The target was a DUF4911 domain-containing protein from Syntrophomonadaceae.

Target sequence: MLKGDIYAKIAPENIDRITRIIEAYENVGIVSTADRKNGLVIIRGTADTYEELKRILLNMPFRVEIVEEK

Starting minibinder sequence: SALDREKARHFANVAEISRDREAALRREMARLAAGDSGLSPEQLRQRYRTEKARREENMRSVLAENDEVFEERRRQ

Computed backbone of the complex, before any changes:
């Protein structure tokens, strides 16, 4: 099963927060900023961490909109 | 309140994932103990304790920040 990058849209002020949160879990994934002005980030993990990343993203202390690719 | 329930879910989720990440660290240490790592059992125990303590401190800091985010939302 192929696991791609997770694209998410958040308020720009939360980019540093989401980054610190993901980093705190150690080796679960990394965050890259795709568009800081518009709050678009890419969360990169592995096949082994993808489900954990989704659970983390769906339970952040602020709104996270996962952009689904079809 | 809905916000209080959301906060409870957030911290419960953090705890569950943190347990899973710690279990993964223990498995890694067991793998090193079973292999030819060159580390003594005492060295492996110290490596585990140091890494666990570091991870716990980083998470504690982030959780304090997250609590403040929920409090700011309550004020809005």
């Amino acid at each position: 099963m192929l696991k791609g990058d997770i694209y998410a849209k958040i308020a720009p002020e939360n980019i540093d927060r989401i980054t610190r949160i993901i980093e705190a879990y150690e080796n679960v994934g990394i965050v890259s900023t795709a568009d800081r002005k518009n709050g678009l980030v890419i969360i990169r993990g592995t096949a082994d961490t993808y489900e954990e990343l989704k659970r983390i993203l769906l339970n952040m202390p602020f709104r996270v909109e996962i952009v689904e690719e079809k | 309140s809905a916000l209080d329930r959301e906060k409870a879910r957030h911290f419960a989720n953090v705890a569950e994932i943190s347990r899973d990440r710690e279990a993964a660290l223990r498995r890694e240490m067991a793998r090193l103990a079973a292999g030819d790592s060159g580390l003594s059992p005492e060295q492996l125990r110290q490596r585990y304790r140091t890494e666990k303590a570091r991870r716990e401190e980083n998470m504690r800091s982030v959780l304090a920040e997250n609590d403040e985010v929920f409090e700011e939302r309550r004020r809005q």

All structures and effects described here were predicted by computation, and none was tested experimentally.

## Variant 1: E65L

In the predictions, E65L appeared to boost binding over the starting design. Glu65, on binder helix 2, had formed a salt bridge with target Arg20, whereas leucine packed against both Arg20 and Ile21. This suggested that covering nonpolar surface was worth more here than pairing charges. The variant became the reference, the design on which further mutations were made and judged.

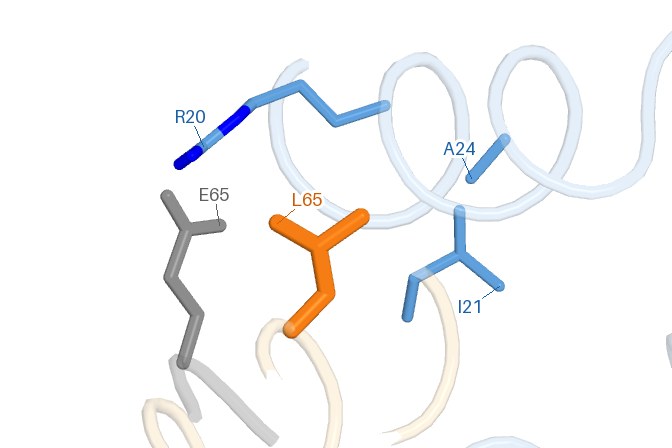
E65L with target Arg20, Ile21 and Ala24, showing the old side chain in gray, the new one in orange and target residues in blue. These views use one predicted model apiece and draw its polar contacts as dashes; a bond that most other predictions lack is treated as absent in the text.

## Variant 2: V69M

V69M was predicted to be strongly affinity-lowering. Valine on helix 2 had rested against target Arg17 and Pro61, and methionine kept both contacts while also reaching Phe62. The contacts did not explain the loss, although a long, flexible side chain may have fitted less well than a compact one. Val69 stayed.

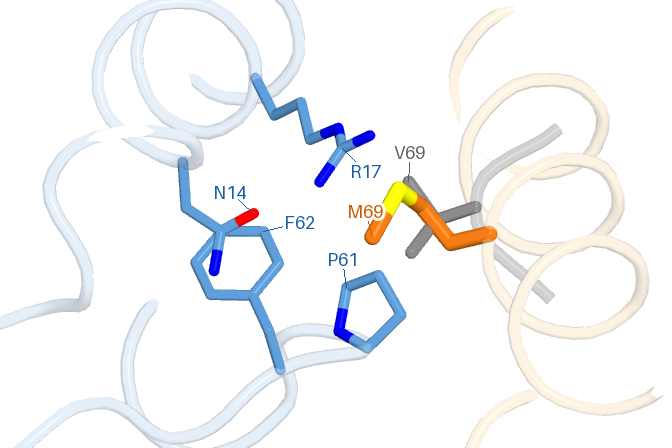
V69M with target Asn14, Arg17, Pro61 and Phe62.

## Variant 3: F11M/L63I

Modelling of F11M/L63I gave improved binding to the target. Neither position 11 on helix 1 nor position 63 on helix 2 touched the target consistently, before or after. The benefit may have come through the binder's own packing, and it could not be assigned to either mutation alone. Both joined E65L in the reference.

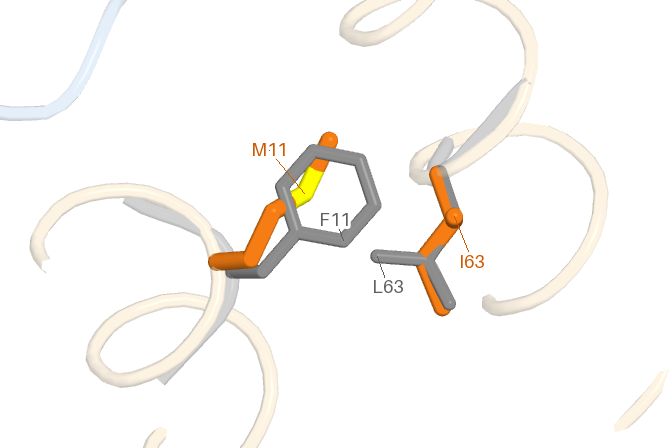
F11M/L63I, with no target residue near enough to be drawn.

## Variant 4: N58M

With N58M, recognition of the target was expected to deteriorate. Asn58 on helix 2 had hydrogen-bonded to target Glu26, and methionine instead lay against Tyr25 and Glu26. Binder Arg21 also lost its packing with target Tyr25 and Glu52, a possible source of the penalty. The mutation was dropped.

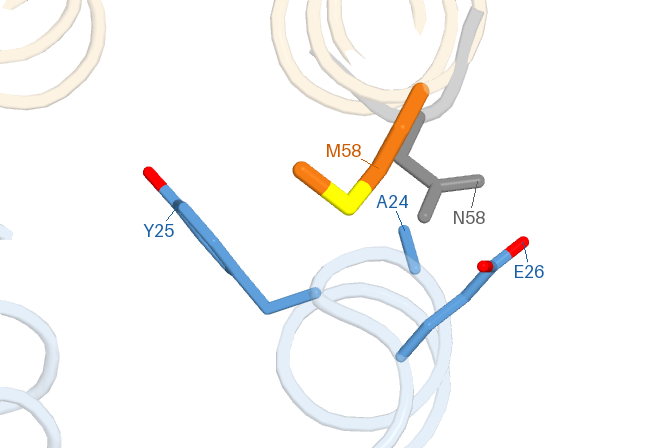
N58M with target Ala24, Tyr25 and Glu26.

## Variant 5: V14K

In predicted binding, V14K was a large step backward from the reference. At this helix 1 position, both valine and lysine only grazed target Tyr25 and Asn59. Nearby, however, binder His10 lost its packing against target Met60 and Pro61, and binder Asn13 lost its hydrogen bond to target Asn59. The long, charged lysine probably unsettled its neighbours, and Val14 was retained.

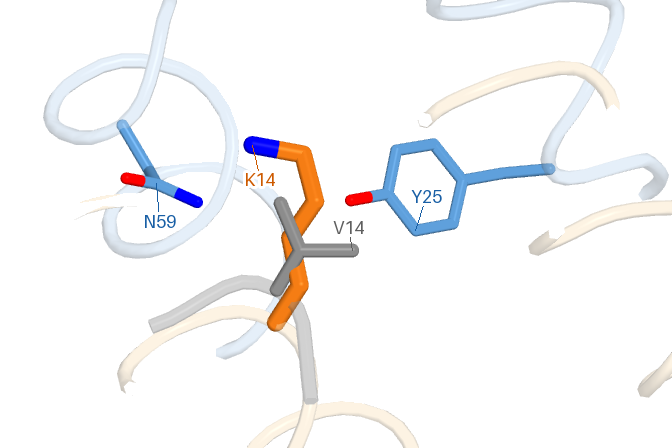
V14K with target Tyr25 and Asn59.

## Variant 6: H10E/F70V

Introduced into the reference, H10E/F70V severely impaired modelled binding. His10 on helix 1 had hydrogen-bonded to the backbone and side chain of target Asn59 and packed along Asn59, Met60 and Pro61. Phe70 on helix 2 had also leaned on that proline. Glutamate and valine each only brushed Pro61, so both helices seemed to loosen their hold on this target loop. The cost could not be divided between the mutations, and neither was kept.

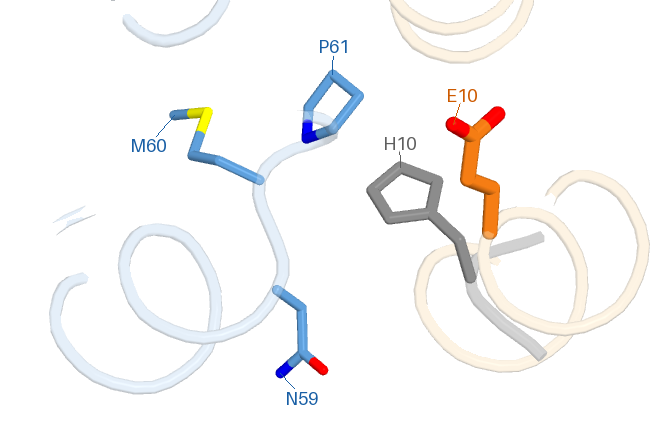
H10E with target Asn59, Met60 and Pro61.

## Variant 7: H10Y

According to the calculations, H10Y appeared to compromise binding badly. Tyrosine still packed against target Asn59, but made none of histidine's hydrogen bonds and gave up Met60 and Pro61. An aromatic ring alone was apparently no substitute for the smaller, polar imidazole. The reference kept His10.

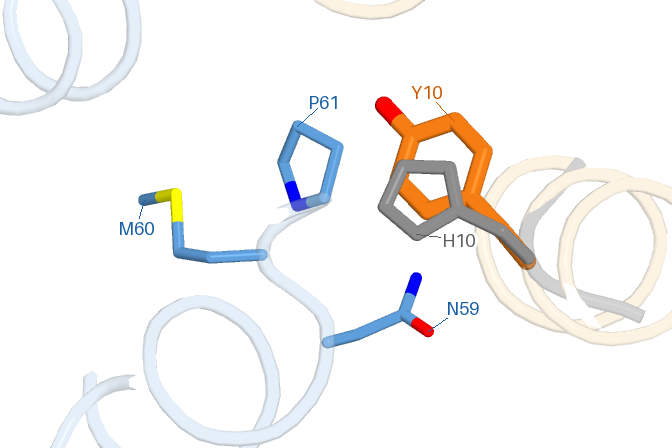
H10Y with target Asn59, Met60 and Pro61.

## Variant 8: H10W

H10W was computed to be affinity-lowering. Tryptophan preserved the packing and backbone-mediated hydrogen bonds with target Asn59, but lost the bond to its side chain and the contact with Met60 and Pro61. Binder Arg21 also stopped packing against target Tyr25. The surviving hydrogen bonds may explain why tryptophan cost less than tyrosine, but it too was set aside.

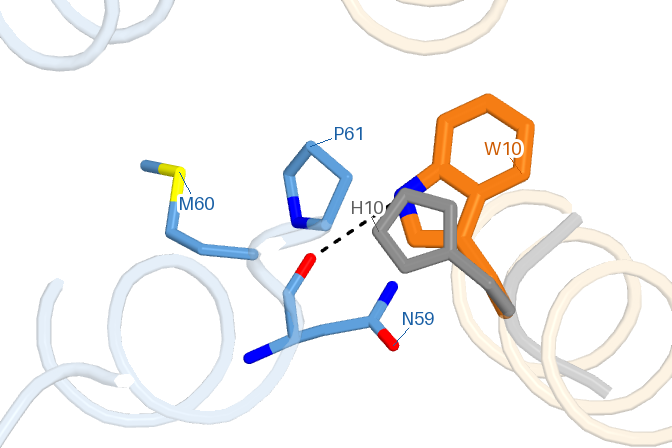
H10W with target Asn59, Met60 and Pro61.

## Variant 9: I17T

The prediction for I17T was impaired binding. Ile17 on helix 1 had packed against target Arg55, while the smaller, more polar threonine touched Tyr25 instead. The salt bridge from binder Asp20 to target Arg55 disappeared, as did the packing of binder Arg21 against target Glu52. Isoleucine, which stayed, may have held Arg55 in place for its charged partner.

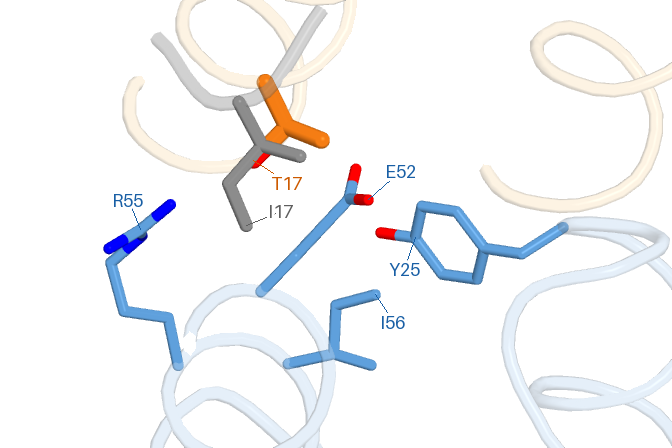
I17T with target Tyr25, Glu52, Arg55 and Ile56.

## Variant 10: I17A/R21E

With I17A/R21E, recognition was predicted to deteriorate sharply. In the reference, Ile17 had contacted target Arg55, while Arg21, a turn further along helix 1, had bonded to the backbone of target Tyr25 and formed a salt bridge with Glu52. The variant could not be placed reliably on the target, so its contacts were unknown. Lost nonpolar bulk and repulsion from Glu52 were both plausible causes, and the pair was discarded.

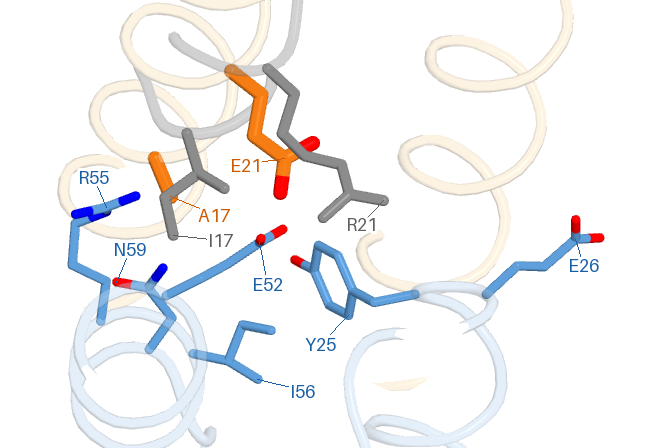
I17A/R21E with target Tyr25, Glu26, Glu52, Arg55, Ile56 and Asn59.

## Variant 11: L65N

For computed binding, L65N was a step back from the reference. Leucine's packing against target Arg20 and Ile21 dwindled to marginal contact with asparagine, and the contacts of binder His10 with target Asn59, Met60 and Pro61 rearranged. Together with E65L, this pointed to a preference for a nonpolar side chain at position 65. Leucine remained.

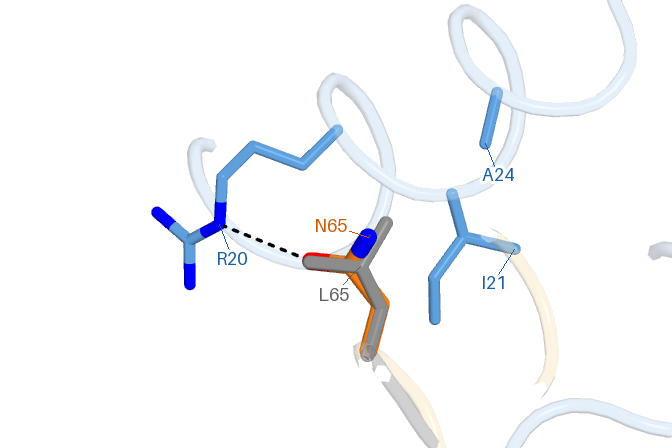
L65N with target Arg20, Ile21 and Ala24.

## Variant 12: D20K

Swapped into the reference, D20K weakened predicted binding. Asp20 on helix 1 had formed a salt bridge with target Arg55, and lysine put a positive charge beside that arginine. Turning attraction into repulsion probably outweighed a new contact between binder Ile17 and target Ile56. Asp20 was kept.

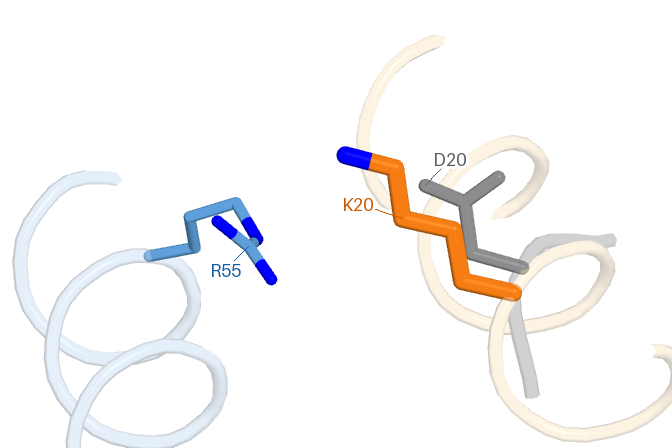
D20K with target Arg55.

## Variant 13: N58G

In the modelling, N58G appeared to be about neutral. Glycine gave up the hydrogen bond to target Glu26 and scarcely reached Ala24, while binder Arg21 gained a bond to the Glu26 backbone. The asparagine's bond therefore seemed either dispensable or easily compensated. The reference did not change.

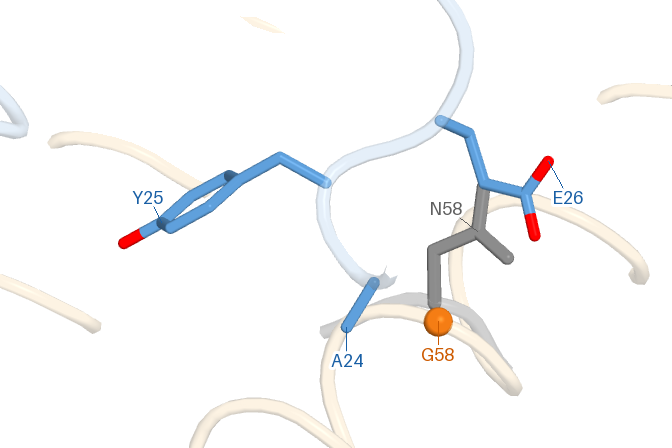
N58G with target Ala24, Tyr25 and Glu26.

## Variant 14: R21A

R21A was predicted to lower affinity greatly. Alanine left only a faint contact with target Glu52, removing the salt bridge to it, the hydrogen bond to the Tyr25 backbone and the packing against both. Arginine's length and charge seemed to let it span these separate stretches of the target, and removing it was costly even with Ile17 intact. Arg21 stayed.

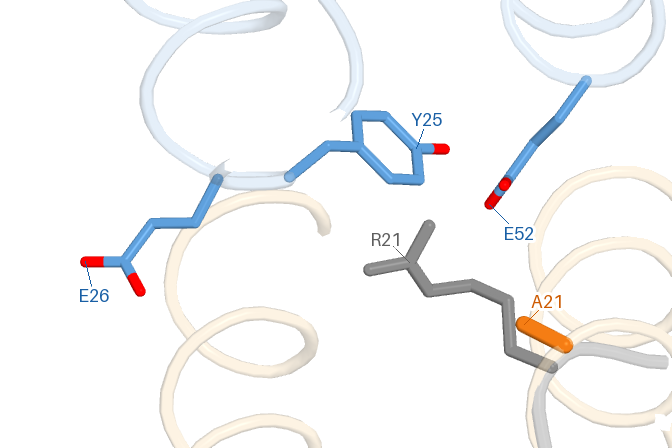
R21A with target Tyr25, Glu26 and Glu52.

## Variant 15: N66V

Modelling of N66V indicated impaired binding. Asparagine and valine at this helix 2 position both packed against target Pro61, so the contacts offered no explanation. Valine's branching near the backbone may have suited the site poorly while reaching no new surface. It was not carried forward.

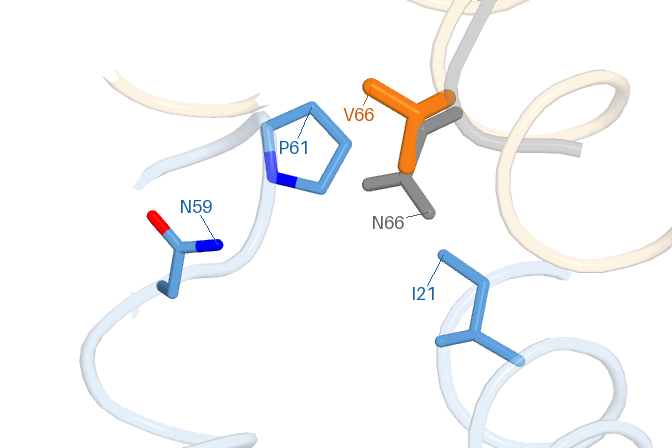
N66V with target Ile21, Asn59 and Pro61.

## Variant 16: N58I

With N58I, recognition was expected to continue essentially unaltered. Like methionine, isoleucine traded the hydrogen bond to target Glu26 for packing against Tyr25 and Glu26. Backbone-mediated bonds from binder His10 to target Asn59 and from binder Arg21 to target Tyr25 were lost. Arg21 kept its packing, however, which might explain why isoleucine was tolerated better than methionine. The reference retained Asn58.

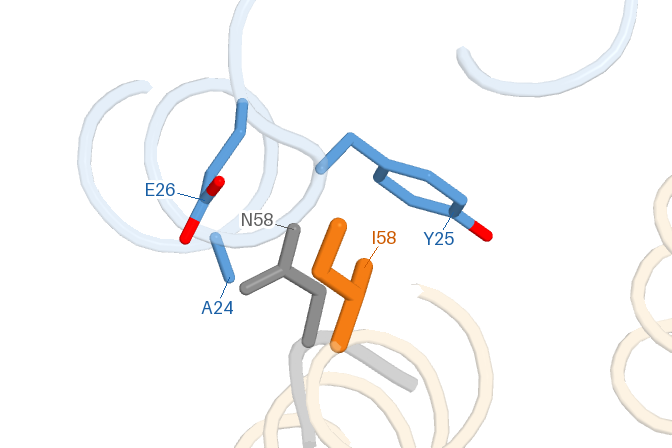
N58I with target Ala24, Tyr25 and Glu26.

## Variant 17: N66F

In terms of predicted binding, N66F was an improvement over the reference. Phenylalanine kept the contact with target Pro61 and also reached Ile21, which valine had not, suggesting that the site rewarded a nonpolar group large enough to bridge them. Binder Ile17 gained packing against target Ile56, and binder Arg21 gained a bond to the target Glu26 backbone. Binder His10 exchanged some of its hydrogen bonding with target Asn59, and its packing against Met60, for a bond to the Met60 backbone. The mutation was kept.

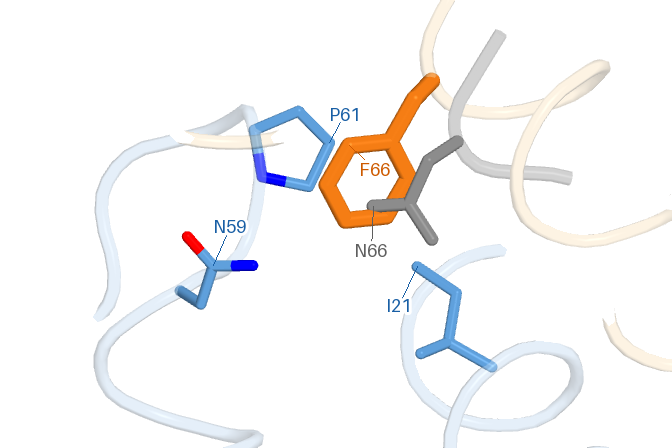
N66F with target Ile21, Asn59 and Pro61.

## The resulting design

The best design overall carried F11M/L63I/E65L/N66F. It was predicted to bind far better than the starting design, and its interface was modelled with confidence.

Final sequence: SALDREKARHMANVAEISRDREAALRREMARLAAGDSGLSPEQLRQRYRTEKARREENMRSVIALFDEVFEERRRQ

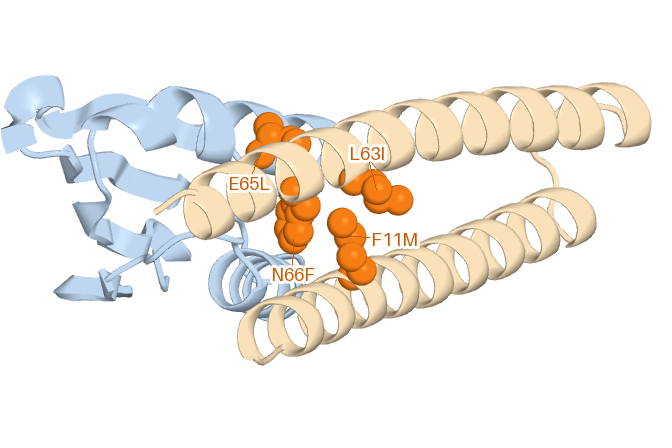
The whole final complex, with the target in pale blue, the binder in pale orange and the side chains that differ from the start as orange spheres.

## What the predictions favored

On binder helix 1, the predictions favored specific polar contacts supported by packing. These were histidine at position 10 against target Asn59 and Met60, isoleucine at 17 against Tyr25, Arg55 and Ile56, aspartate at 20 opposite Arg55, and arginine at 21 linking Glu52 to the backbone of Tyr25 and Glu26.

On helix 2, they favored nonpolar side chains sized to the surface around target Ile21 and Pro61: leucine at 65, phenylalanine at 66 and compact valine at 69. Binder Phe70 also contacted Pro61 but was never changed alone, and Met11 and Ile63, away from the interface, were tested only as a pair. Position 58 was more permissive, accepting glycine or isoleucine, though not methionine.

The changes to avoid in the binder, on these predictions, were larger aromatics at 10, lysine at 14 or 20, a small polar residue at 17 or 65, loss of Arg21, valine at 66 and methionine at 69.